Design review: a nanobody against a transposase family protein from Gordonia alkanivorans

The target was a transposase family protein from Gordonia alkanivorans, possibly a single domain of it. The binder was a nanobody, and changes to it were tried in turn, each on the running best. Both the structures and the binding effects described here were inferred by computation; none was observed in an experiment.

Target sequence: MLKIENLVVLGVGVEDDDDGQLLVVSVRAKRGQDSRCPHCRRRRPGYDRSHHPRRWRHLDLGGMRCYLQGHIGRVDCSLHGVVTEHVPWARPAAKMTRRFDDTVAWLAA
Starting nanobody sequence: QVQLQESGGGLVQAGGSLRLSCAVSGITDHDYTVYWYRQAPGKQRELVAIIFPSGLDGYADSAKGRFTISRDNTKNTVYLQMDNLKPEDTAVYYCNANHRGQSYWGQGTQVTVSS

Co-folded model of the target and the binder:
Amino acid sequence: MLKIENLVVLGVGVEDDDDGQLLVVSVRAKRGQDSRCPHCRRRRPGYDRSHHPRRWRHLDLGGMRCYLQGHIGRVDCSLHGVVTEHVPWARPAAKMTRRFDDTVAWLAA
Amino acid sequence: QVQLQESGGGLVQAGGSLRLSCAVSGITDHDYTVYWYRQAPGKQRELVAIIFPSGLDGYADSAKGRFTISRDNTKNTVYLQMDNLKPEDTAVYYCNANHRGQSYWGQGTQVTVSS
Repeated sequence: MLKIENLVVLGVGVEDDDDGQLLVVSVRAKRGQDSRCPHCRRRRPGYDRSHHPRRWRHLDLGGMRCYLQGHIGRVDCSLHGVVTEHVPWARPAAKMTRRFDDTVAWLAA
Repeated sequence: QVQLQESGGGLVQAGGSLRLSCAVSGITDHDYTVYWYRQAPGKQRELVAIIFPSGLDGYADSAKGRFTISRDNTKNTVYLQMDNLKPEDTAVYYCNANHRGQSYWGQGTQVTVSS
């Protein structure tokens, strides 16, 4: 059920918050899909990398809330400057995965 | 028809071990995720462990280091090995399978851990 292109699943954890248990799926970009400028899609030198992972809300799994979690950084693109690297599973600056956003848009139509 | 049958529960002394089985019938592509839940009297149901079709597993904090989830696709069965059991592990344990967006539940197996 985590079939997202260009994504590698590294692990799954179970966490608790005030609303109960949730799943956290640790991910990274598939080799060759990391460190790319989001505009030109070419591999570029790394500029920095976050010490803390980012999270994206994903579709529920088995009735449980699910987040993808991963470390991302910025790249130094010769054409586009210092930009956040391309993230295969999410649109730029999104707090939800592409699959989550597409599902919500479908239900709202 | 998809059916899940738990087995392997029982009475055990603290520090002991049990292995629960969740036999799955009616799914032949093996493309299902299994969740082991437990529920003690008067408490909310809680997830204990999860295993994906790939074999990737995850555990709640209460289970880490003591429980191991595994799957045997040749027997279409998922196991929960529970070691170093404590009285607070006493509960009815349920397996739940998710296959192509459909959720299926077993009827549960009682685990009782005496001090």

In its modelled pose, the starting nanobody sat against a largely nonpolar strand surface of the target and the loops beside it. From CDR1, the binder's Tyr35 hydrogen-bonded through its side chain to the backbone of the target's Leu61 and Gly62, and also packed on Gly62. From CDR2, Ile50 lay against the target's Val12 and Leu23, Phe52 against Leu2, and Leu56 against Gly11 and Val12. The framework residue Leu47 packed on the target's Val14 and Met64, and its backbone hydrogen-bonded to Gln21. CDR3 made no major contact.

The first variant combined two CDR2 changes, Ile50 to Phe and Asp57 to Ile. Computed binding went down sharply, and the starting design remained the running best. Ile50 had packed on the target's Val12 and Leu23, while Asp57 had only grazed Val12. The variant could not be placed reliably on the target, so its new contacts cannot be read. The bulk of Phe at position 50 may have been poorly accommodated, but the pairing leaves the blame unassigned.

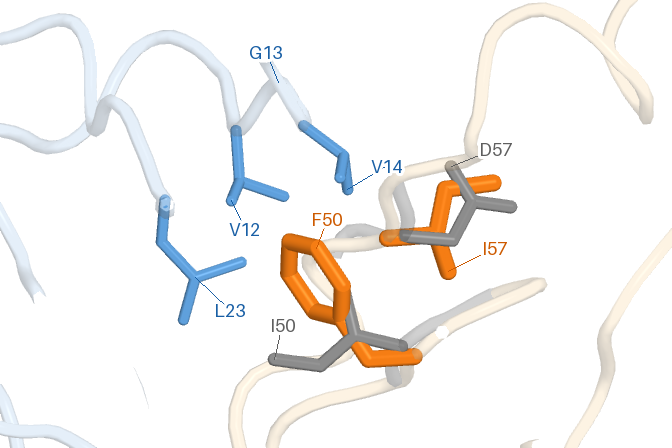
Ile50 to Phe and Asp57 to Ile, laid onto the earlier design's pose, with the old side chains in gray, the new ones in orange and the target's Val12, Gly13, Val14 and Leu23 in blue. Each close-up shows one of several predicted models, with close polar atoms joined by dashes; the description keeps to bonds found in a majority of the models.

Next, Ile50 was changed to Ser on its own. This variant ranked far lower, and the running best stayed as it was. Again no trustworthy placement emerged, so the loss of contact cannot be traced in detail. A likely reason is that Ser is small and polar, a weak substitute for Ile beside the nonpolar Val12 and Leu23 of the target.

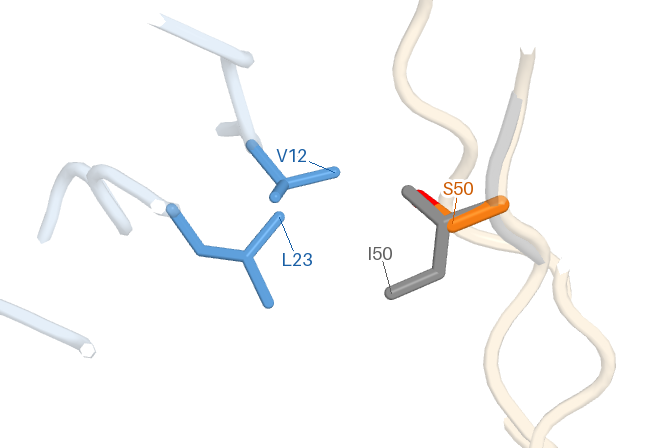
Ile50 to Ser, laid onto the earlier design's pose, near the target's Val12 and Leu23.

Asp57 to Pro in CDR2 was then paired with Arg100 to Asn in CDR3. The pair was predicted to be tolerated, with computed binding about level, and it was not carried forward. Pro57 brushed the target's Val12 just as Asp57 had. Arg100 had no lasting contact with the target, and Asn100 came only lightly near Lys3. Probably neither side chain contributed much in this design.

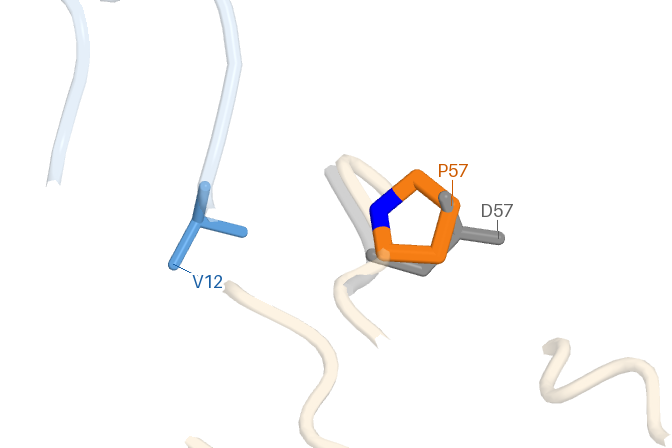
Asp57 to Pro, near the target's Val12.

Tyr59, at the end of CDR2, was changed to Asp. The variant came out behind in the prediction, and the running best did not change. Both side chains touched the target's Val14 only lightly, and elsewhere the binder's Tyr35 lost its hydrogen bond to the backbone of Leu61. A charged side chain may suit the neighborhood of nonpolar Val14 less well than an aromatic one, though the contacts do not settle the matter.

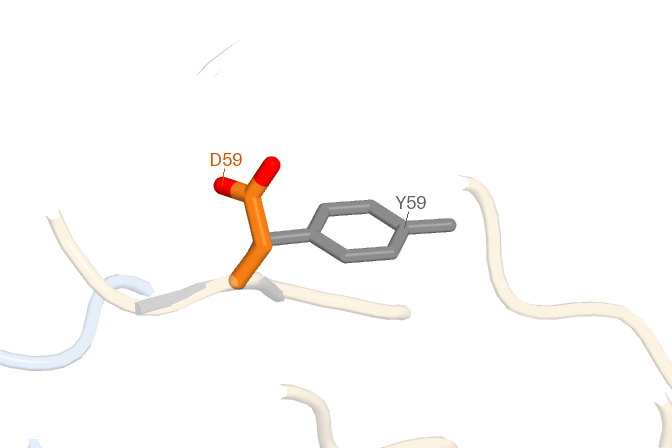
Tyr59 to Asp, with no target residue close enough to be drawn.

Tyr35 to Phe, in CDR1, removed a single hydroxyl group. Computed binding went up, and this variant became the running best. Tyr35 had hydrogen-bonded to the backbone of the target's Leu61 and Gly62; Phe35 gave up those bonds and packed on both residues instead. The binder's Leu56 also lost its packing on Val12. The gain may reflect a fully nonpolar ring suiting Leu61 better than one carrying a polar group.

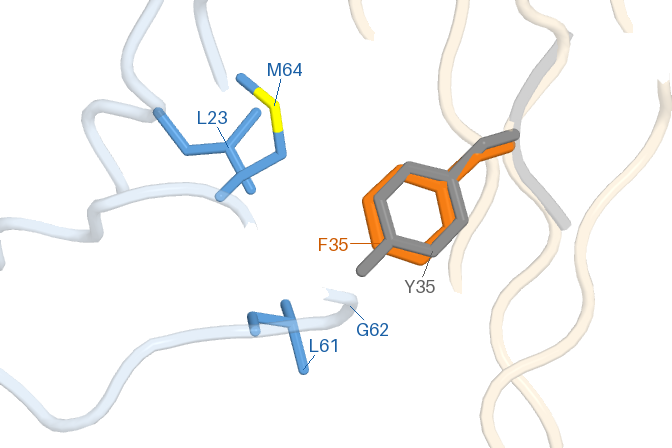
Tyr35 to Phe, near the target's Leu23, Leu61, Gly62 and Met64.

In CDR3, Gly101 was changed to Tyr. The variant ranked higher and was carried forward. Gly101 had no lasting contact with the target. Tyr101 hydrogen-bonded through its side chain to the backbone of Leu2 and to His58, and packed on Leu59 and Leu61. Around it, the binder's Phe35 gained packing on Leu23 and Met64, and Asn98 gained packing on Leu61. Tyr probably suited this mixed surface because it offers both an aromatic ring and a polar group.

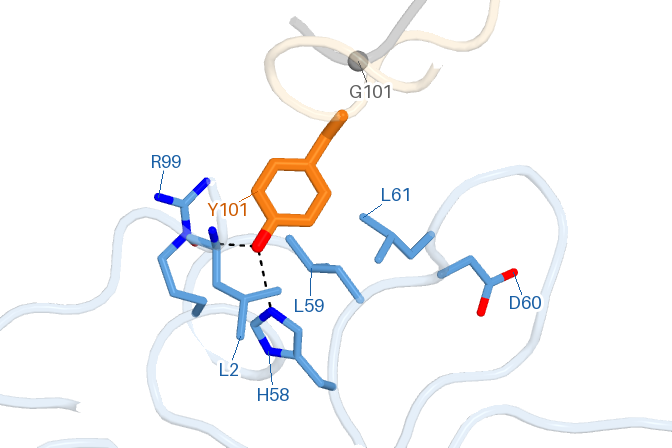
Gly101 to Tyr, near the target's Leu2, His58, Leu59, Asp60, Leu61 and Arg99.

Pro53 to Ser was a change at the tip of CDR2. It made little difference to computed binding, and the running best was kept. Pro53 had packed on the target's Met1, whereas Ser53 made only slight contact with it. That packing was apparently worth little to the prediction.

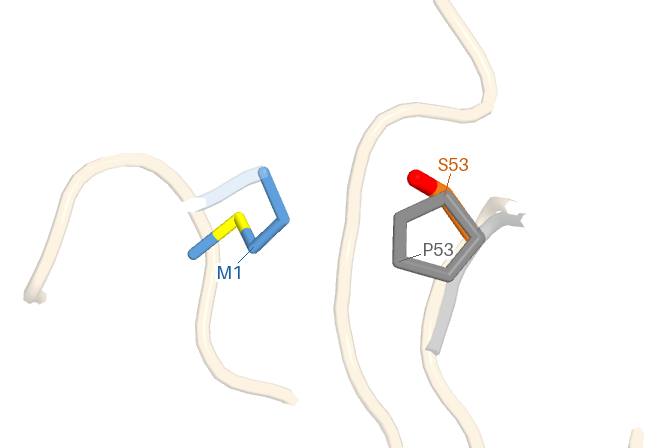
Pro53 to Ser, near the target's Met1.

Ile50 to Pro in CDR2 was tried together with Asn98 to Val in CDR3. The variant was predicted to be severely damaging and was set aside. Pro50 kept only light contact with the target's Val12, Val14 and Leu23, and Val98 only light contact with Leu61 and Gly62, where Asn98 had packed. Phe35, Phe52 and Pro53 of the binder also lost packing, on Met64, Val9 and Met1 respectively, although Leu56 gained some on Gly11 and Val12. Pro has less nonpolar side chain to offer than Ile, which may have contributed, but the two changes were not separated.

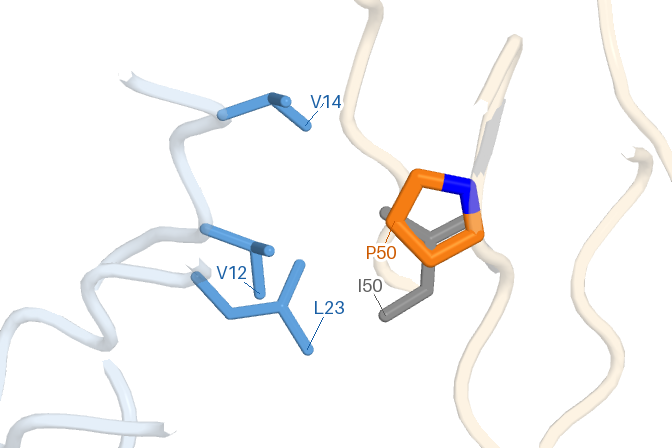
Ile50 to Pro, near the target's Val12, Val14 and Leu23.

Gly58 to Ile in CDR2 was combined with Tyr101 to Leu in CDR3. Computed binding fell steeply, and the running best stood. Ile58 gained packing on the target's Val12, but Leu101 kept only a light touch on Leu59, without the hydrogen bonds to Leu2 and His58. Ile50 lost its packing on Val12 and Leu23, and Phe35 lost Leu23, while Asn96 gained packing on Gly62. Leu has no polar group to replace that of Tyr, a plausible part of the loss, though Ile58 could equally have been responsible.

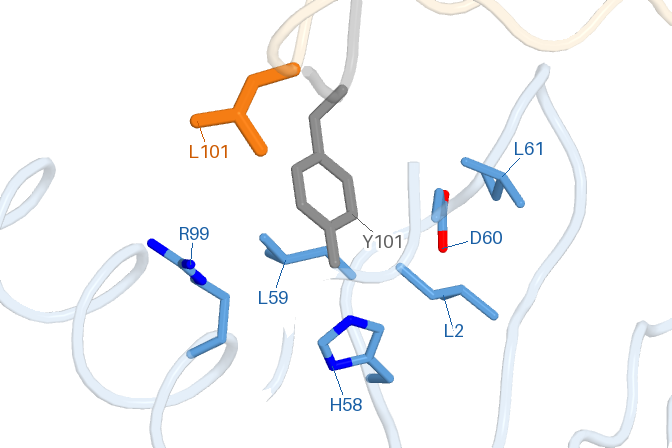
Tyr101 to Leu, near the target's Leu2, His58, Leu59, Asp60, Leu61 and Arg99.

Thr33 to Ile in CDR1 came with Phe52 to Met in CDR2. Together they were predicted to be advantageous, and both were carried forward. Thr33 had only brushed the target's Met1, while Ile33 packed on it. Met52 covered the same residues as Phe52: Met1, Val9, Val12 and Val25. Leu56 of the binder gained packing on Gly11. The nonpolar Ile may suit Met1 better than Thr, but the shares of the two changes are unknown.

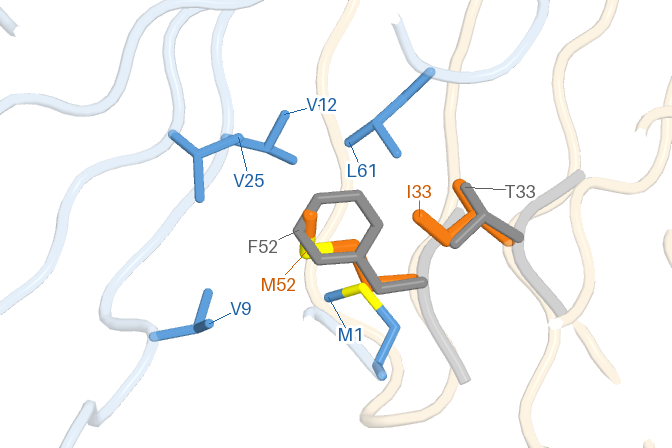
Thr33 to Ile and Phe52 to Met, near the target's Met1, Val9, Val12, Val25 and Leu61.

Gln102 to Val altered a CDR3 residue. Computed binding was essentially unchanged, and the running best remained. Neither Gln102 nor Val102 had lasting contact with the target, which fits the lack of effect.

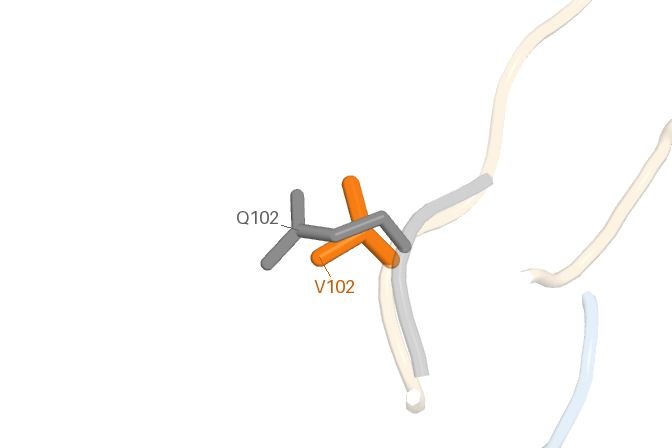
Gln102 to Val, with no target residue close enough to be drawn.

Leu56 to Trp put a much larger side chain into CDR2. The variant was predicted to be tolerated, no better and no worse, and was not carried forward. Trp56 packed on the target's Val9, Leu10 and Gly11, as Leu56 had, and added a side-chain hydrogen bond to the backbone of Val9. Why the extra bond brought no predicted benefit is not clear from the contacts.

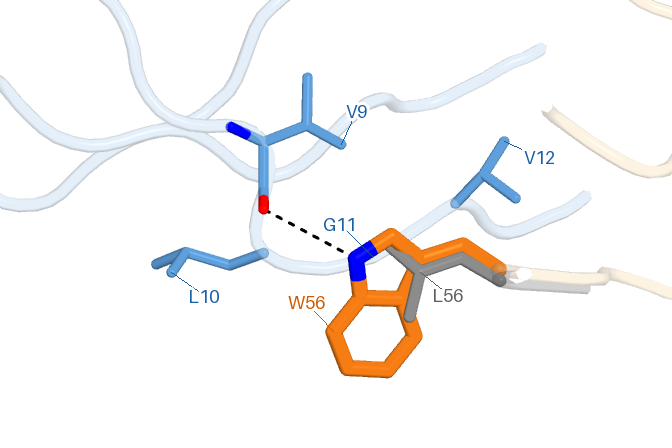
Leu56 to Trp, near the target's Val9, Leu10, Gly11 and Val12.

Two CDR3 changes followed together, Asn96 to His and Tyr101 to Phe. The pair ranked lower, leaving the running best in place. His96 packed on the target's Gly62, which Asn96 had only grazed. Phe101 packed on Leu2, Lys3 and Leu61 but lost the hydrogen bonds to Leu2 and His58. The binder's Asp31 also lost its salt bridge with Lys3, and Phe35 its packing on Met64. The missing hydroxyl of Tyr101 is a likely contributor, though His96 cannot be excluded.

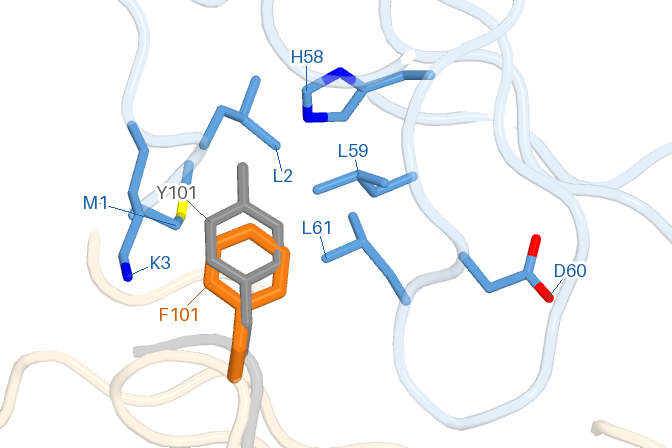
Tyr101 to Phe, near the target's Met1, Leu2, Lys3, His58, Leu59, Asp60 and Leu61.

Tyr101 to Gly was then tested alone. It was predicted to be damaging, and the running best was retained. Gly101 merely touched the target's Met1, losing the hydrogen bonds to Leu2 and His58 and the packing on Leu2, Leu59 and Leu61. Asp31 and Met52 of the binder lost packing on Met1, and Phe35 on Met64. With no side chain, Gly could not replace what Tyr had supplied.

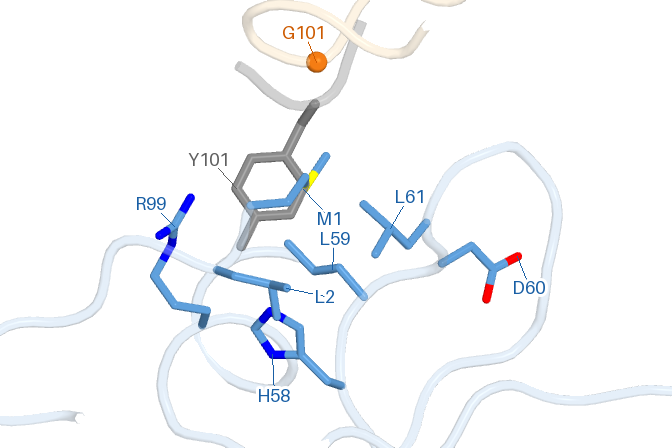
Tyr101 to Gly, near the target's Met1, Leu2, His58, Leu59, Asp60, Leu61 and Arg99.

Met52 to Leu in CDR2 was paired with Arg100 to Asp in CDR3. This variant came out ahead in the prediction and became the running best. Leu52 packed on the target's Met1 and Val12, giving up Val9 and Val25, and Leu56 lost its packing on Gly11. Arg100 had placed a positive charge close to the target's Lys3, and Asp100 touched Lys3 lightly. Removing that like-charge clash may have helped, but neither change was tested alone.

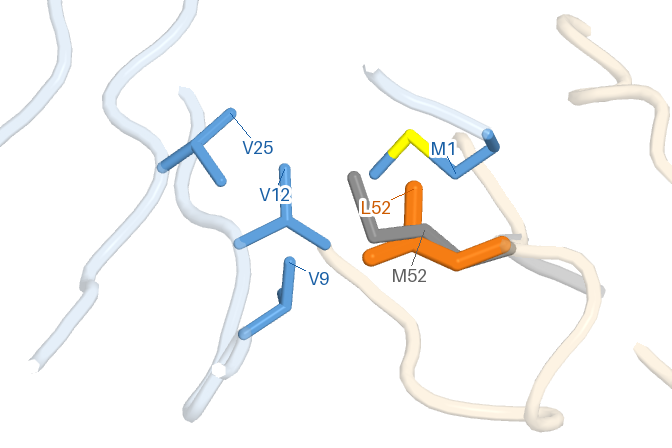
Met52 to Leu, near the target's Met1, Val9, Val12 and Val25.

Phe35 to Tyr, in CDR1, restored the original residue in the newer setting. Computed binding went down, and the running best was unchanged. Tyr35 regained hydrogen bonds to the backbone of the target's Leu61 and Gly62, but of the packing on Leu23, Leu61, Gly62 and Met64 it kept only Gly62. Ile33 and Asn98 of the binder also lost packing on Leu61, and Tyr101 on Leu2. As before, the nonpolar ring seemed the better match for this surface.

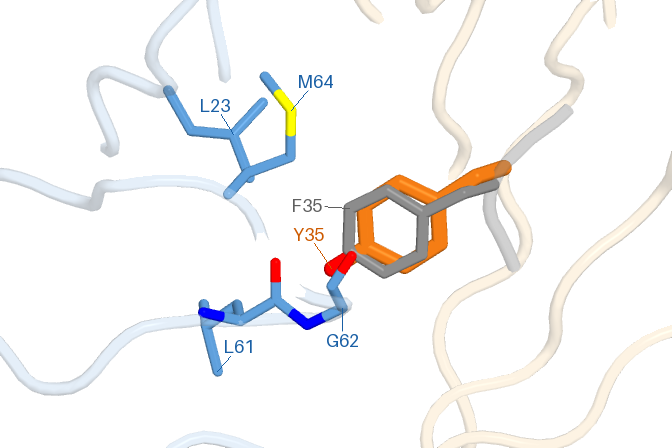
Phe35 to Tyr, near the target's Leu23, Leu61, Gly62 and Met64.

The best design overall was therefore the one that paired Leu52 with Asp100. Relative to the start it carried Ile33, Phe35, Leu52, Asp100 and Tyr101, and it ranked far higher in the prediction. Its modelled interface was confident, with Asp31 adding a salt bridge to the target's Lys3 and a side-chain hydrogen bond to the backbone of Met1. One possible flaw remained: the binder's Asp61 sat near the target's Asp16, which has the same charge.

Final nanobody sequence: QVQLQESGGGLVQAGGSLRLSCAVSGITDHDYIVFWYRQAPGKQRELVAIILPSGLDGYADSAKGRFTISRDNTKNTVYLQMDNLKPEDTAVYYCNANHDYQSYWGQGTQVTVSS

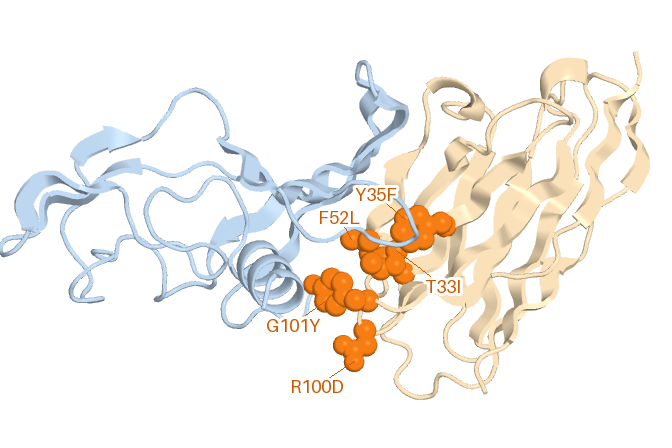
The whole final complex, with the target in pale blue, the binder in pale orange and the side chains that differ from the start as orange spheres.

The predictions favored a binder that meets this target's nonpolar strand and loops with well-matched nonpolar side chains, and adds polar groups only at selected points. Position 50 called for Ile against the target's Val12 and Leu23: Ser alone was strongly disfavored, and Phe and Pro also fared badly, though each came with a second change. Position 35 favored Phe over Tyr in both settings tested, so hydrogen bonds there did not make up for poorer packing. Position 101 favored Tyr, which combined ring contacts with hydrogen bonds to Leu2 and His58. Gly was worse there in both settings, and Leu and Phe were worse in paired variants.

Some preferences are less certain. Ile33 and Leu52 suited the nonpolar area around Met1 and Val12, but each arrived with a partner. Asp100 may have helped by removing a positive charge near Lys3, which argues for avoiding Lys or Arg there. Tyr59 is better kept than changed to Asp. Positions 53, 56 and 102 tolerated the single changes tried, so they offer room for other needs. Above all, the predictions advise against giving up the nonpolar contact at position 50 or the ring and hydroxyl at position 101.